# Tuning an antibody Fv against Psyc_0800

The target is the YcgL domain-containing protein Psyc_0800 from Psychrobacter arcticus.

Target sequence: MHCDIYKFLKHDDMYIYIARPDYPNDTDEIKDWLGVLPKDFRAGLGRSKFVMHLDLATTPALARVDKEEVLAKLASQGYFVQLPPQDVMRRQAELHARESQDSIYNT

Starting Fv, numbered sequentially along each chain: VH: QVQLVQSGAEVKKPGASVKVSCKASGYIDTDVTINWMRQAPGQGLEWMGWIFIELEIITYADKFQGRVTFTLDTSISTAYMELSRLRSDDTAVYYCARMPLEGRYRFAADIWGQGTLVTVSS VL: DVVMTQSPLSLPVTLGQPASISCRSSQSLLDNNGKSLLHWYLQKPGQSPQLLIYEASNRFSGVPDRFSGSGSGTDFTLKISRVEAEDVGVYYCMQTVGSLHTFGQGTKLEIK

This is the structural model for those sequences.
């Protein structure tokens, strides 16, 4: 399964894999590759950036996600969402809480 | 200025393994792949695969699948390439190179290591 | 797999004369933004390869303007307008559009 990986400027450490089932025969197409995403979900992501093309057949494993789950989602819905690691999300929430608390007490 | 500094030359017997290191001196962005190439004496460059530092996603060239392993030690900014079950035709200079995934030089190998000669002889 | 074919494989050139190296790919090298992910490297004798041209036509930092790249999709050309002694070495094209990257066979440029 070929796919493209995108990241989003407003969402640190989140990545989306987009299926390329017709690769390489689709390399001449100019199209909205993110159009497979649900409309409301995409609207919340903001500006995207292409990261890389990936052939999952040549990738023995993925470090942070289950490769078989990625393949299944790419086959069933055409995309897979890799969320930020839980510790990154907790750290960002803790930073926001500290910033609010600091502005109250530290002026 | 980033430099990639590789480990020194190695002499190995057939059937052994070799592990070549590639250390970044200075700051290196995690939005890069480290690519590994080799060049047998008098031959052209041969791509072996890459590792994406940020996600630790790995791709191996088909020829090396099952014999090569890429690893990272991010605490010392070092990538490793290990090649097992060495044969005499694995004698080559092995290179690492940085390939940015964004910016002006995206998807081009803009910084190369100095090379590591691996000699496999009986 | 993308096959990269360079020609000629050997290129003897007289100092001060032009040189031209061809690179062809078995499939399109266009990325999602319409850029050709085809790069040229020079390996001078006894040295590591160095980036010369990126994305088919853009000179890497410090590369003299006598070097130029052209082409799109599947057919690419590297030109040297006037060959100098320091240009001796092996020139490689490389595609990076797919997961699997591929070098051409190399073109050895020599002064005759």
């Amino acid at each position: 399964m070929h796919c493209d990986i995108y990241k989003f400027l407003k969402h640190d450490d989140m990545y989306i894999y987009i299926a390329r089932p017709d690769y390489p025969n689709d390399t001449d197409e100019i199209k909205d590759w993110l159009g497979v995403l649900p409309k409301d979900f995409r609207a919340g992501l903001g500006r995207s950036k292409f990261v890389m093309h990936l052939d999952l057949a040549t990738t023995p494993a993925l470090a942070r996600v289950d490769k078989e789950e990625v393949l299944a989602k790419l086959a069933s819905q055409g995309y897979f969402v890799q969320l930020p690691p839980q510790d990154v999300m907790r750290r960002q929430a803790e930073l926001h809480a500290r910033e609010s608390q600091d502005s109250i007490y530290n002026t | 200025q980033v430099q990639l500094v590789q480990s020194g030359a190695e002499v190995k017997k057939p059937g052994a393994s070799v592990k070549v290191s590639c250390k970044a001196s200075g700051y290196i962005d995690t939005d890069v792949t480290i690519n590994w190439m080799r060049q047998a004496p008098g031959q052209g460059l041969e791509w072996m695969g890459w590792i994406f530092i940020e996600l630790e996603i790995i791709t191996y060239a088909d020829k090396f699948q099952g014999r090569v392993t890429f690893t990272l030690d991010t605490s010392i900014s070092t990538a490793y390439m290990e090649l097992s079950r060495l044969r005499s035709d694995d004698t080559a200079v092995y290179y690492c190179a940085r390939m940015p995934l964004e910016g002006r030089y995206r998807f081009a190998a803009d910084i190369w290591g100095q090379g590591t000669l691996v000699t496999v002889s009986s | 797999d993308v096959v990269m074919t360079q020609s000629p494989l050997s290129l003897p050139v007289t100092l001060g004369q032009p040189a031209s190296i061809s690179c062809r790919s078995s499939q399109s090298l266009l990325d999602n933004n319409g850029k050709s992910l085809l790069h040229w490297y020079l390996q001078k004798p006894g040295q590591s390869p160095q980036l010369l041209i990126y994305e088919a036509s853009n000179r890497f930092s410090g590369v003299p303007d006598r070097f130029s790249g052209s082409g799109s999709g599947t057919d690419f050309t590297l030109k040297i307008s006037r060959v100098e002694a320091e240009d001796v070495g092996v020139y490689y094209c490389m595609q990076t559009v797919g997961s699997l990257h591929t070098f051409g066979q190399g073109t050895k440029l020599e002064i005759k």

All structures and outcomes here are computed rather than measured, with each effect judged by comparing predicted interfaces.

## CDR-L1 and the heavy-chain loops

With heavy-chain F107N and light-chain N32R in place, the target is predicted to be engaged about as well as by the starting design, which remains the current lead. Light-chain Arg32 turns a hydrogen bond with target Asp4 into a salt bridge and reaches target Tyr6 and Phe50. Heavy-chain Asn107 gives up the old ring's packing against Phe50, so gain and loss may cancel.

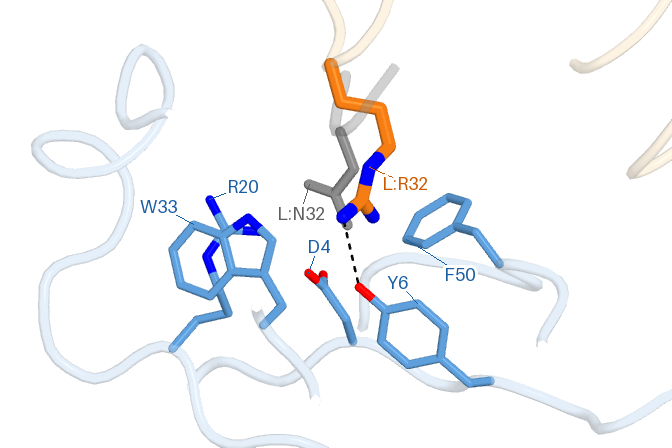
Light-chain N32R, with the old side chain gray and the new one orange, near target Asp4, Tyr6 and Phe50 in blue. Only one of the repeated predictions is pictured each time, with dashes for its possible hydrogen bonds; some don't hold up in repeat predictions, and the text doesn't count them.

If heavy-chain E54P and E102S and light-chain V97L are applied, predicted binding drops sharply. Heavy-chain Pro54 keeps the backbone hydrogen bond to target Arg64, but heavy-chain Ser102 offers target Lys49 only a hydrogen bond in place of a salt bridge and packing. Light-chain Leu97 makes no lasting contact. Removing acids near the target's lysines is a plausible cost.

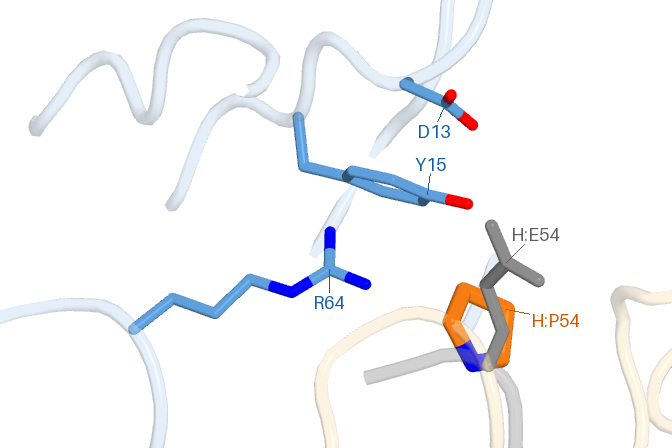
Heavy-chain E54P beside target Asp13, Tyr15 and Arg64.

With heavy-chain I58T and light-chain N32K, the binder is predicted to hold the target more firmly, and this variant becomes the current lead. Heavy-chain Thr58 keeps the backbone hydrogen bond to target Thr59. Light-chain Lys32 forms a salt bridge with target Asp4, hydrogen-bonds to Tyr6 and lies against Arg20, Trp33 and Phe50. A long, positive side chain seems to suit this acid among aromatics, despite the like charge of Arg20.

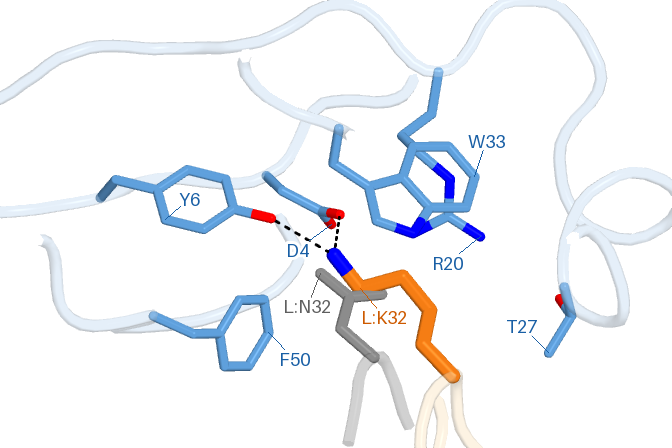
Light-chain N32K among target Asp4, Tyr6, Arg20, Trp33 and Phe50.

## CDR-L3 and the hydrophobic contacts

Heavy-chain F107Y with light-chain S99W leaves predicted engagement far worse than in the current lead. Previously, heavy-chain Phe107 rested against target Phe50 and light-chain Ser99 hydrogen-bonded to the target backbone at His53 and Asp55. Tryptophan may be too bulky there, but the complex cannot be modelled reliably enough to tell.

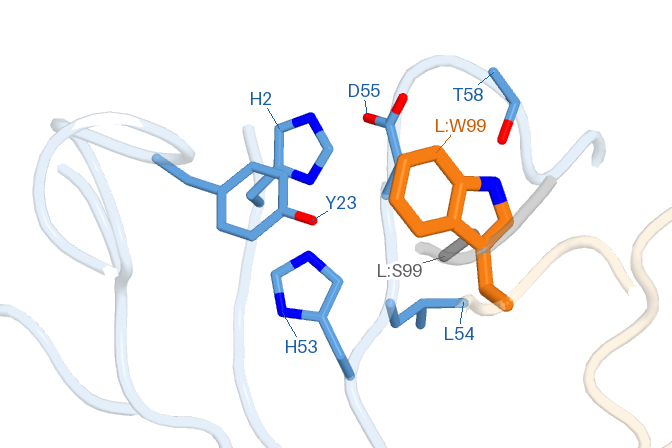
Light-chain S99W near target His53, Leu54 and Asp55.

Apply heavy-chain T58L with light-chain G98N and S99N, and binding is expected to go down. Light-chain Asn99 preserves serine's bonds to the target backbone, while its neighbor Asn98 loses a faint contact with target Tyr23. Heavy-chain Leu58 loses the backbone bond to target Thr59, and heavy-chain Leu101 comes off target Met52, either of which could contribute.

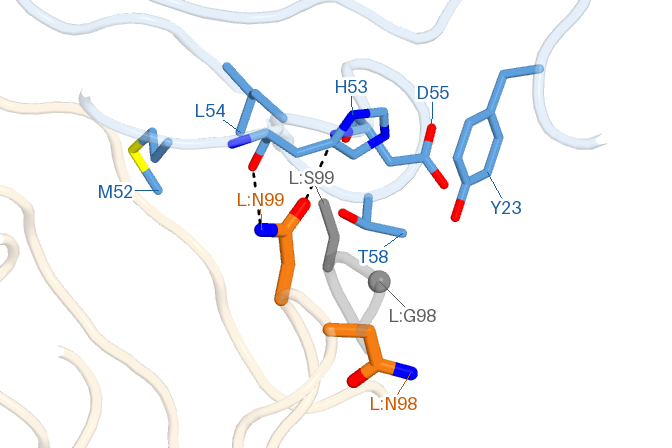
Light-chain S99N and G98N with target Tyr23, His53, Leu54 and Asp55.

With heavy-chain T58I, M99L and F107N, the modelled hold is about as firm as before, and the current lead stays. On the heavy chain, Ile58 only grazes the target, position 99 makes no stable contact either way, and Asn107 again gives up target Phe50. That aromatic contact appears dispensable.

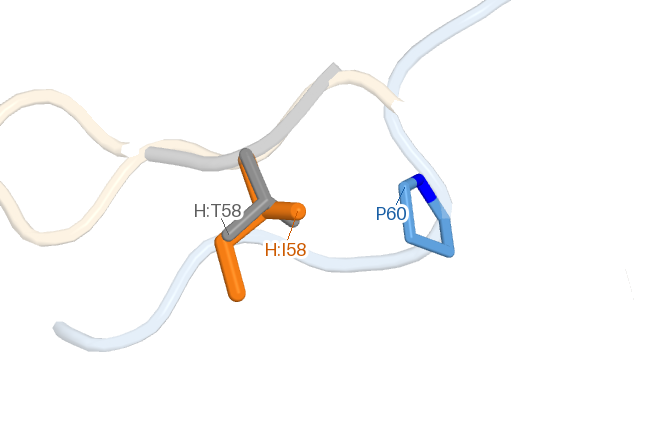
Heavy-chain T58I beside target Pro60.

With heavy-chain I28T and light-chain K32S and S99N in place, predicted engagement is far worse than the current lead's. Heavy-chain position 28 stays out of contact, and light-chain Asn99 retains the bonds to the target backbone. Light-chain Ser32, however, loses the network around target Asp4 and merely brushes Arg20 and Thr27. That probably hurts, as may the loss of heavy-chain packing against target Met52 and Leu54.

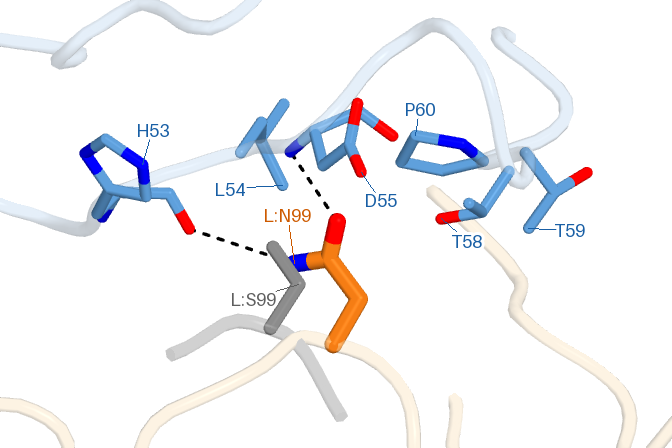
Light-chain S99N alongside target His53, Leu54 and Asp55.

If heavy-chain F52V and L101F and light-chain L100H go in, computed binding falls steeply. Heavy-chain Val52 keeps target Met52 but loses Val51, which heavy-chain Phe101 picks up. Light-chain His100 still rests against target Thr58 and adds a hydrogen bond. These local trades hardly explain the drop, though elsewhere heavy-chain Asp31 loses its salt bridge to target Lys7 and heavy-chain Trp50 leaves target Leu54.

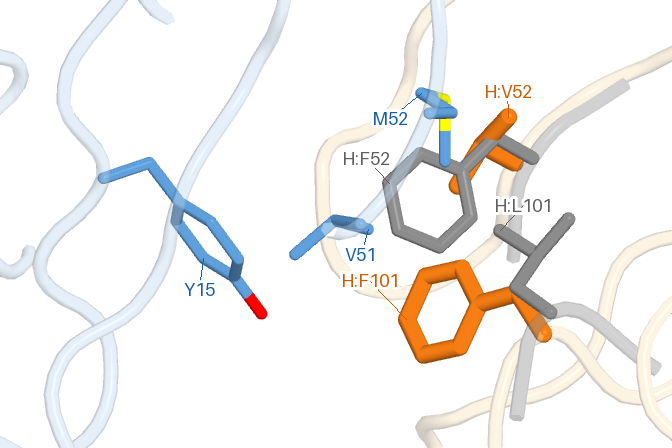
Heavy-chain L101F and F52V with target Tyr15, Val51 and Met52.

## The salt bridges and CDR-H2

With heavy-chain D31E and light-chain K32S and S99T, the binder is predicted to hold less firmly. Heavy-chain Glu31 pairs with target Lys7 and Lys49, just as aspartate does in the current lead. The likelier costs are light-chain Ser32 abandoning the patch around target Asp4 and light-chain Thr99 bonding to the target backbone at Asp55 but no longer His53.

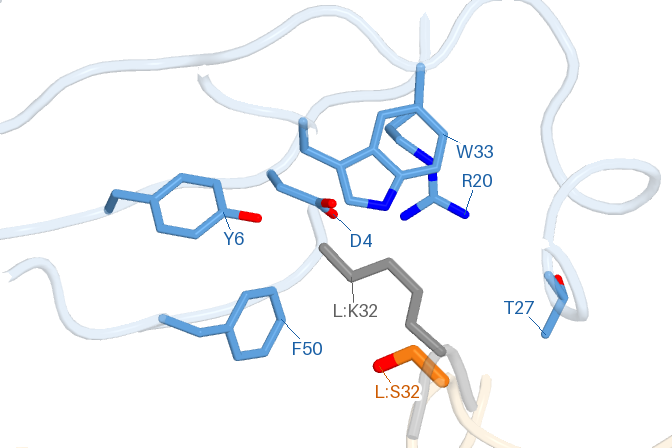
Light-chain K32S near target Asp4, Tyr6, Thr27 and Phe50.

With heavy-chain V32T and T59S and light-chain N33D in place, the target is engaged better in the prediction, and all three mutations join the current lead. Heavy-chain Ser59 hydrogen-bonds to target Thr58, whereas the threonine bonded to target Thr59, and heavy-chain Asp31 gains a bond to target Tyr15. The other two mutated positions make no lasting contact before or after, so serine is the natural candidate, although indirect effects remain possible.

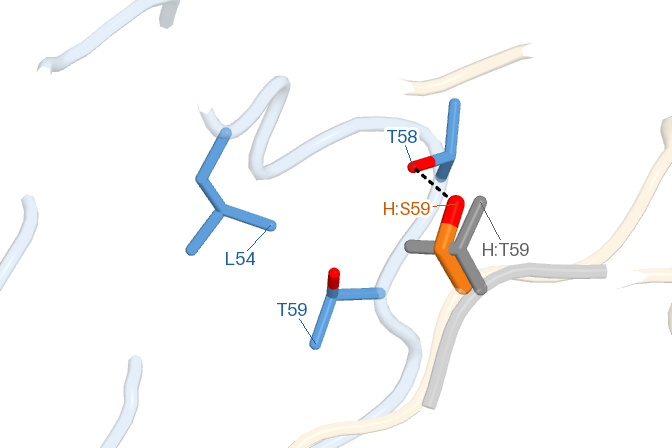
Heavy-chain T59S beside target Leu54, Thr58 and Thr59.

Introduce heavy-chain D29F and S59T with light-chain V97L, and expected binding goes down. Heavy-chain Thr59 loses serine's bond to target Thr58 and only skims the surface. Heavy-chain Phe29 stays out of contact and light-chain Leu97 remains marginal, but heavy-chain Asp31 loses its links to target Lys7 and Tyr15, so the cost may be spread across two loops.

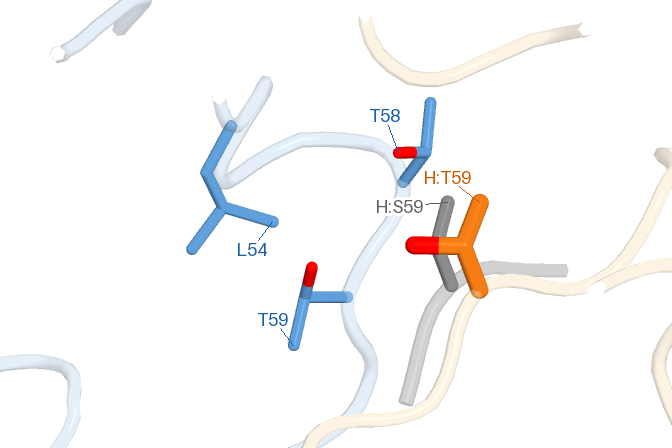
Heavy-chain S59T beside target Leu54, Thr58 and Thr59.

With heavy-chain D31E and light-chain K32R and V97L, the predicted hold is slightly firmer, making this variant the current lead. Heavy-chain Glu31 gives up a hydrogen bond to target Tyr15 but bridges both Lys7 and Lys49, while heavy-chain Glu54 gains bonds to target Lys7 and Tyr15. Light-chain Arg32 keeps target Asp4, Tyr6 and Phe50, and loses both the Trp33 packing and the close approach to positive Arg20. Light-chain Leu97 just grazes target Tyr23. Better charge pairing may explain the small gain.

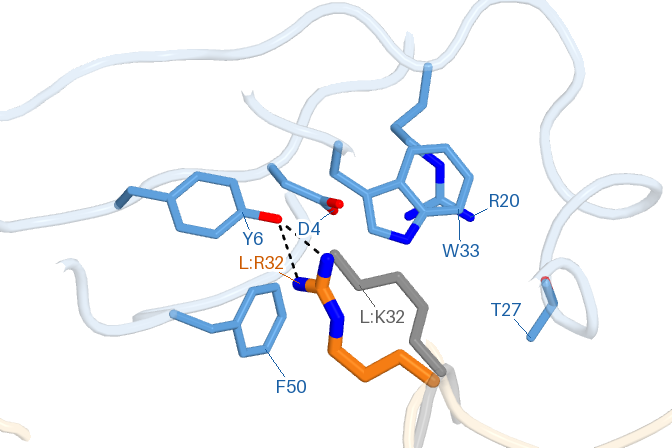
Light-chain K32R among target Asp4, Tyr6, Arg20 and Phe50.

Heavy-chain F107N with light-chain R32N and H101F gives worse modelled engagement than the current lead. Light-chain Asn32 hydrogen-bonds to target Arg20 and the backbone around Thr27, but these bonds apparently do not replace the salt bridge to target Asp4. Heavy-chain position 107 had only faint contacts to lose, and light-chain position 101 has no stable ones either way.

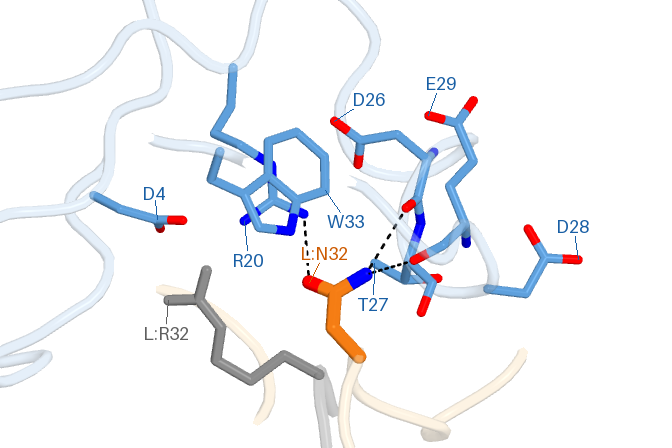
Light-chain R32N with target Asp4, Arg20, Asp26, Thr27 and Glu29.

If heavy-chain I57L and S59R and light-chain G98W are applied, predicted binding plunges. In the current lead, heavy-chain Ile57 nestles against target Leu54 and Leu62, heavy-chain Ser59 bonds to target Thr58, and light-chain Gly98 skims target Tyr23 and His53. Replacing two small residues with large ones could crowd the interface, but no trustworthy binding arrangement emerges to confirm it.

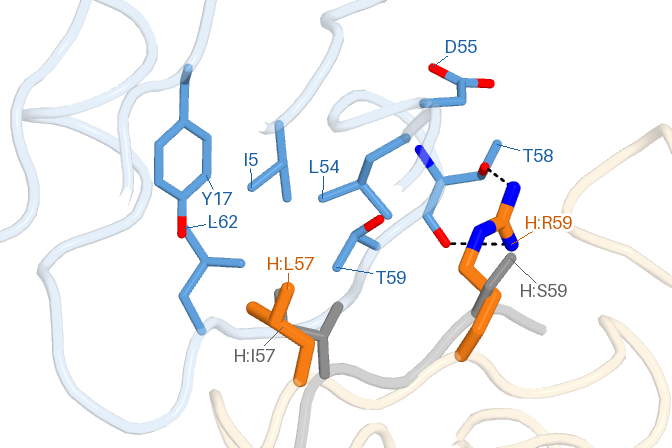
Heavy-chain I57L and S59R near target Leu54, Thr58, Thr59 and Leu62.

With heavy-chain E31D and S59T and light-chain R32K, the binder is expected to grip less firmly. Heavy-chain Asp31 keeps target Lys7 and regains Tyr15 but loses Lys49. Heavy-chain Thr59 shifts the hydrogen bond from target Thr58 to target Thr59, and light-chain Lys32 again approaches target Arg20. Each mutation reverses one adopted earlier, and their shares cannot be separated.

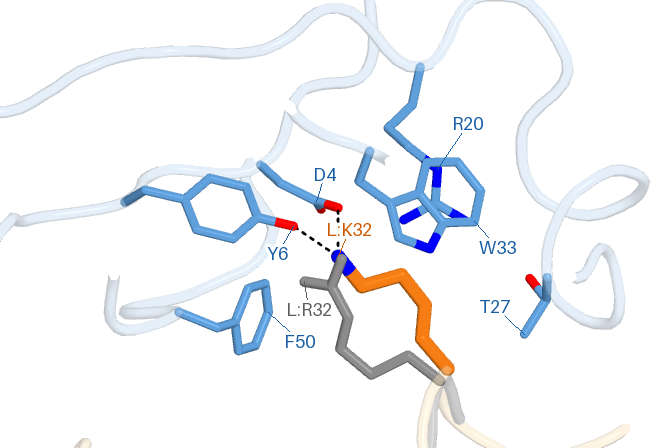
Light-chain R32K among target Asp4, Tyr6, Arg20 and Trp33.

With heavy-chain E54A and S59T and light-chain R32S in place, predicted engagement is far worse than the current lead's. Heavy-chain Ala54 keeps only the backbone bond to target Arg64, losing Lys7 and Tyr15. Heavy-chain Thr59 again switches partners, and light-chain Ser32 has no stable contact. Losing salt bridges on both chains likely outweighs any relief from removing an acid near target Asp13.

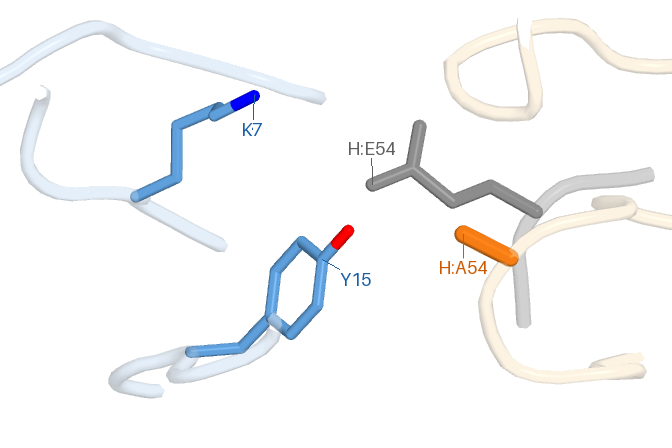
Heavy-chain E54A beside target Lys7 and Tyr15.

## The interface as a whole

The best design carries heavy-chain D31E, V32T, I58T and T59S with light-chain N32R, N33D and V97L. It is predicted to bind far better than the starting Fv, and its interface is modelled with confidence.

Its sequence: VH: QVQLVQSGAEVKKPGASVKVSCKASGYIDTETTINWMRQAPGQGLEWMGWIFIELEITSYADKFQGRVTFTLDTSISTAYMELSRLRSDDTAVYYCARMPLEGRYRFAADIWGQGTLVTVSS VL: DVVMTQSPLSLPVTLGQPASISCRSSQSLLDRDGKSLLHWYLQKPGQSPQLLIYEASNRFSGVPDRFSGSGSGTDFTLKISRVEAEDVGVYYCMQTLGSLHTFGQGTKLEIK

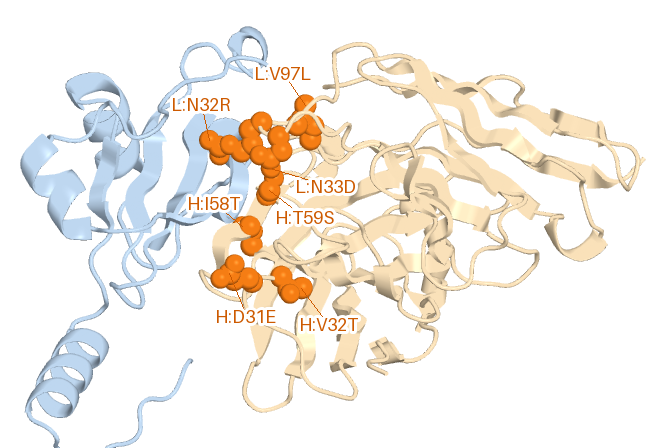
The whole final complex, with the target pale blue, the binder pale orange and side chains that differ from the start as orange spheres.

Since every variant combines mutations, the preferences at single positions are inferences. The predictions most consistently favor a long, positive side chain, arginine or lysine, at light-chain position 32, facing target Asp4, Tyr6 and Phe50. They also favor glutamates at heavy-chain positions 31, 54 and 102 to meet target Lys7 and Lys49.

The hydrophobic contacts come from heavy-chain Trp50, Phe52, Ile57 and Leu101, which cover target Val51, Met52, Leu54 and Leu62 and appear worth preserving. Small hydrogen-bonding side chains complete the fit, with serine preferred at heavy-chain position 59 for target Thr58 and at light-chain position 99 for the target backbone at Asp55.

The predictions argue against shortening light-chain position 32, removing the heavy-chain acids, restoring threonine at heavy-chain position 59, or putting bulky residues there or at light-chain positions 98 and 99.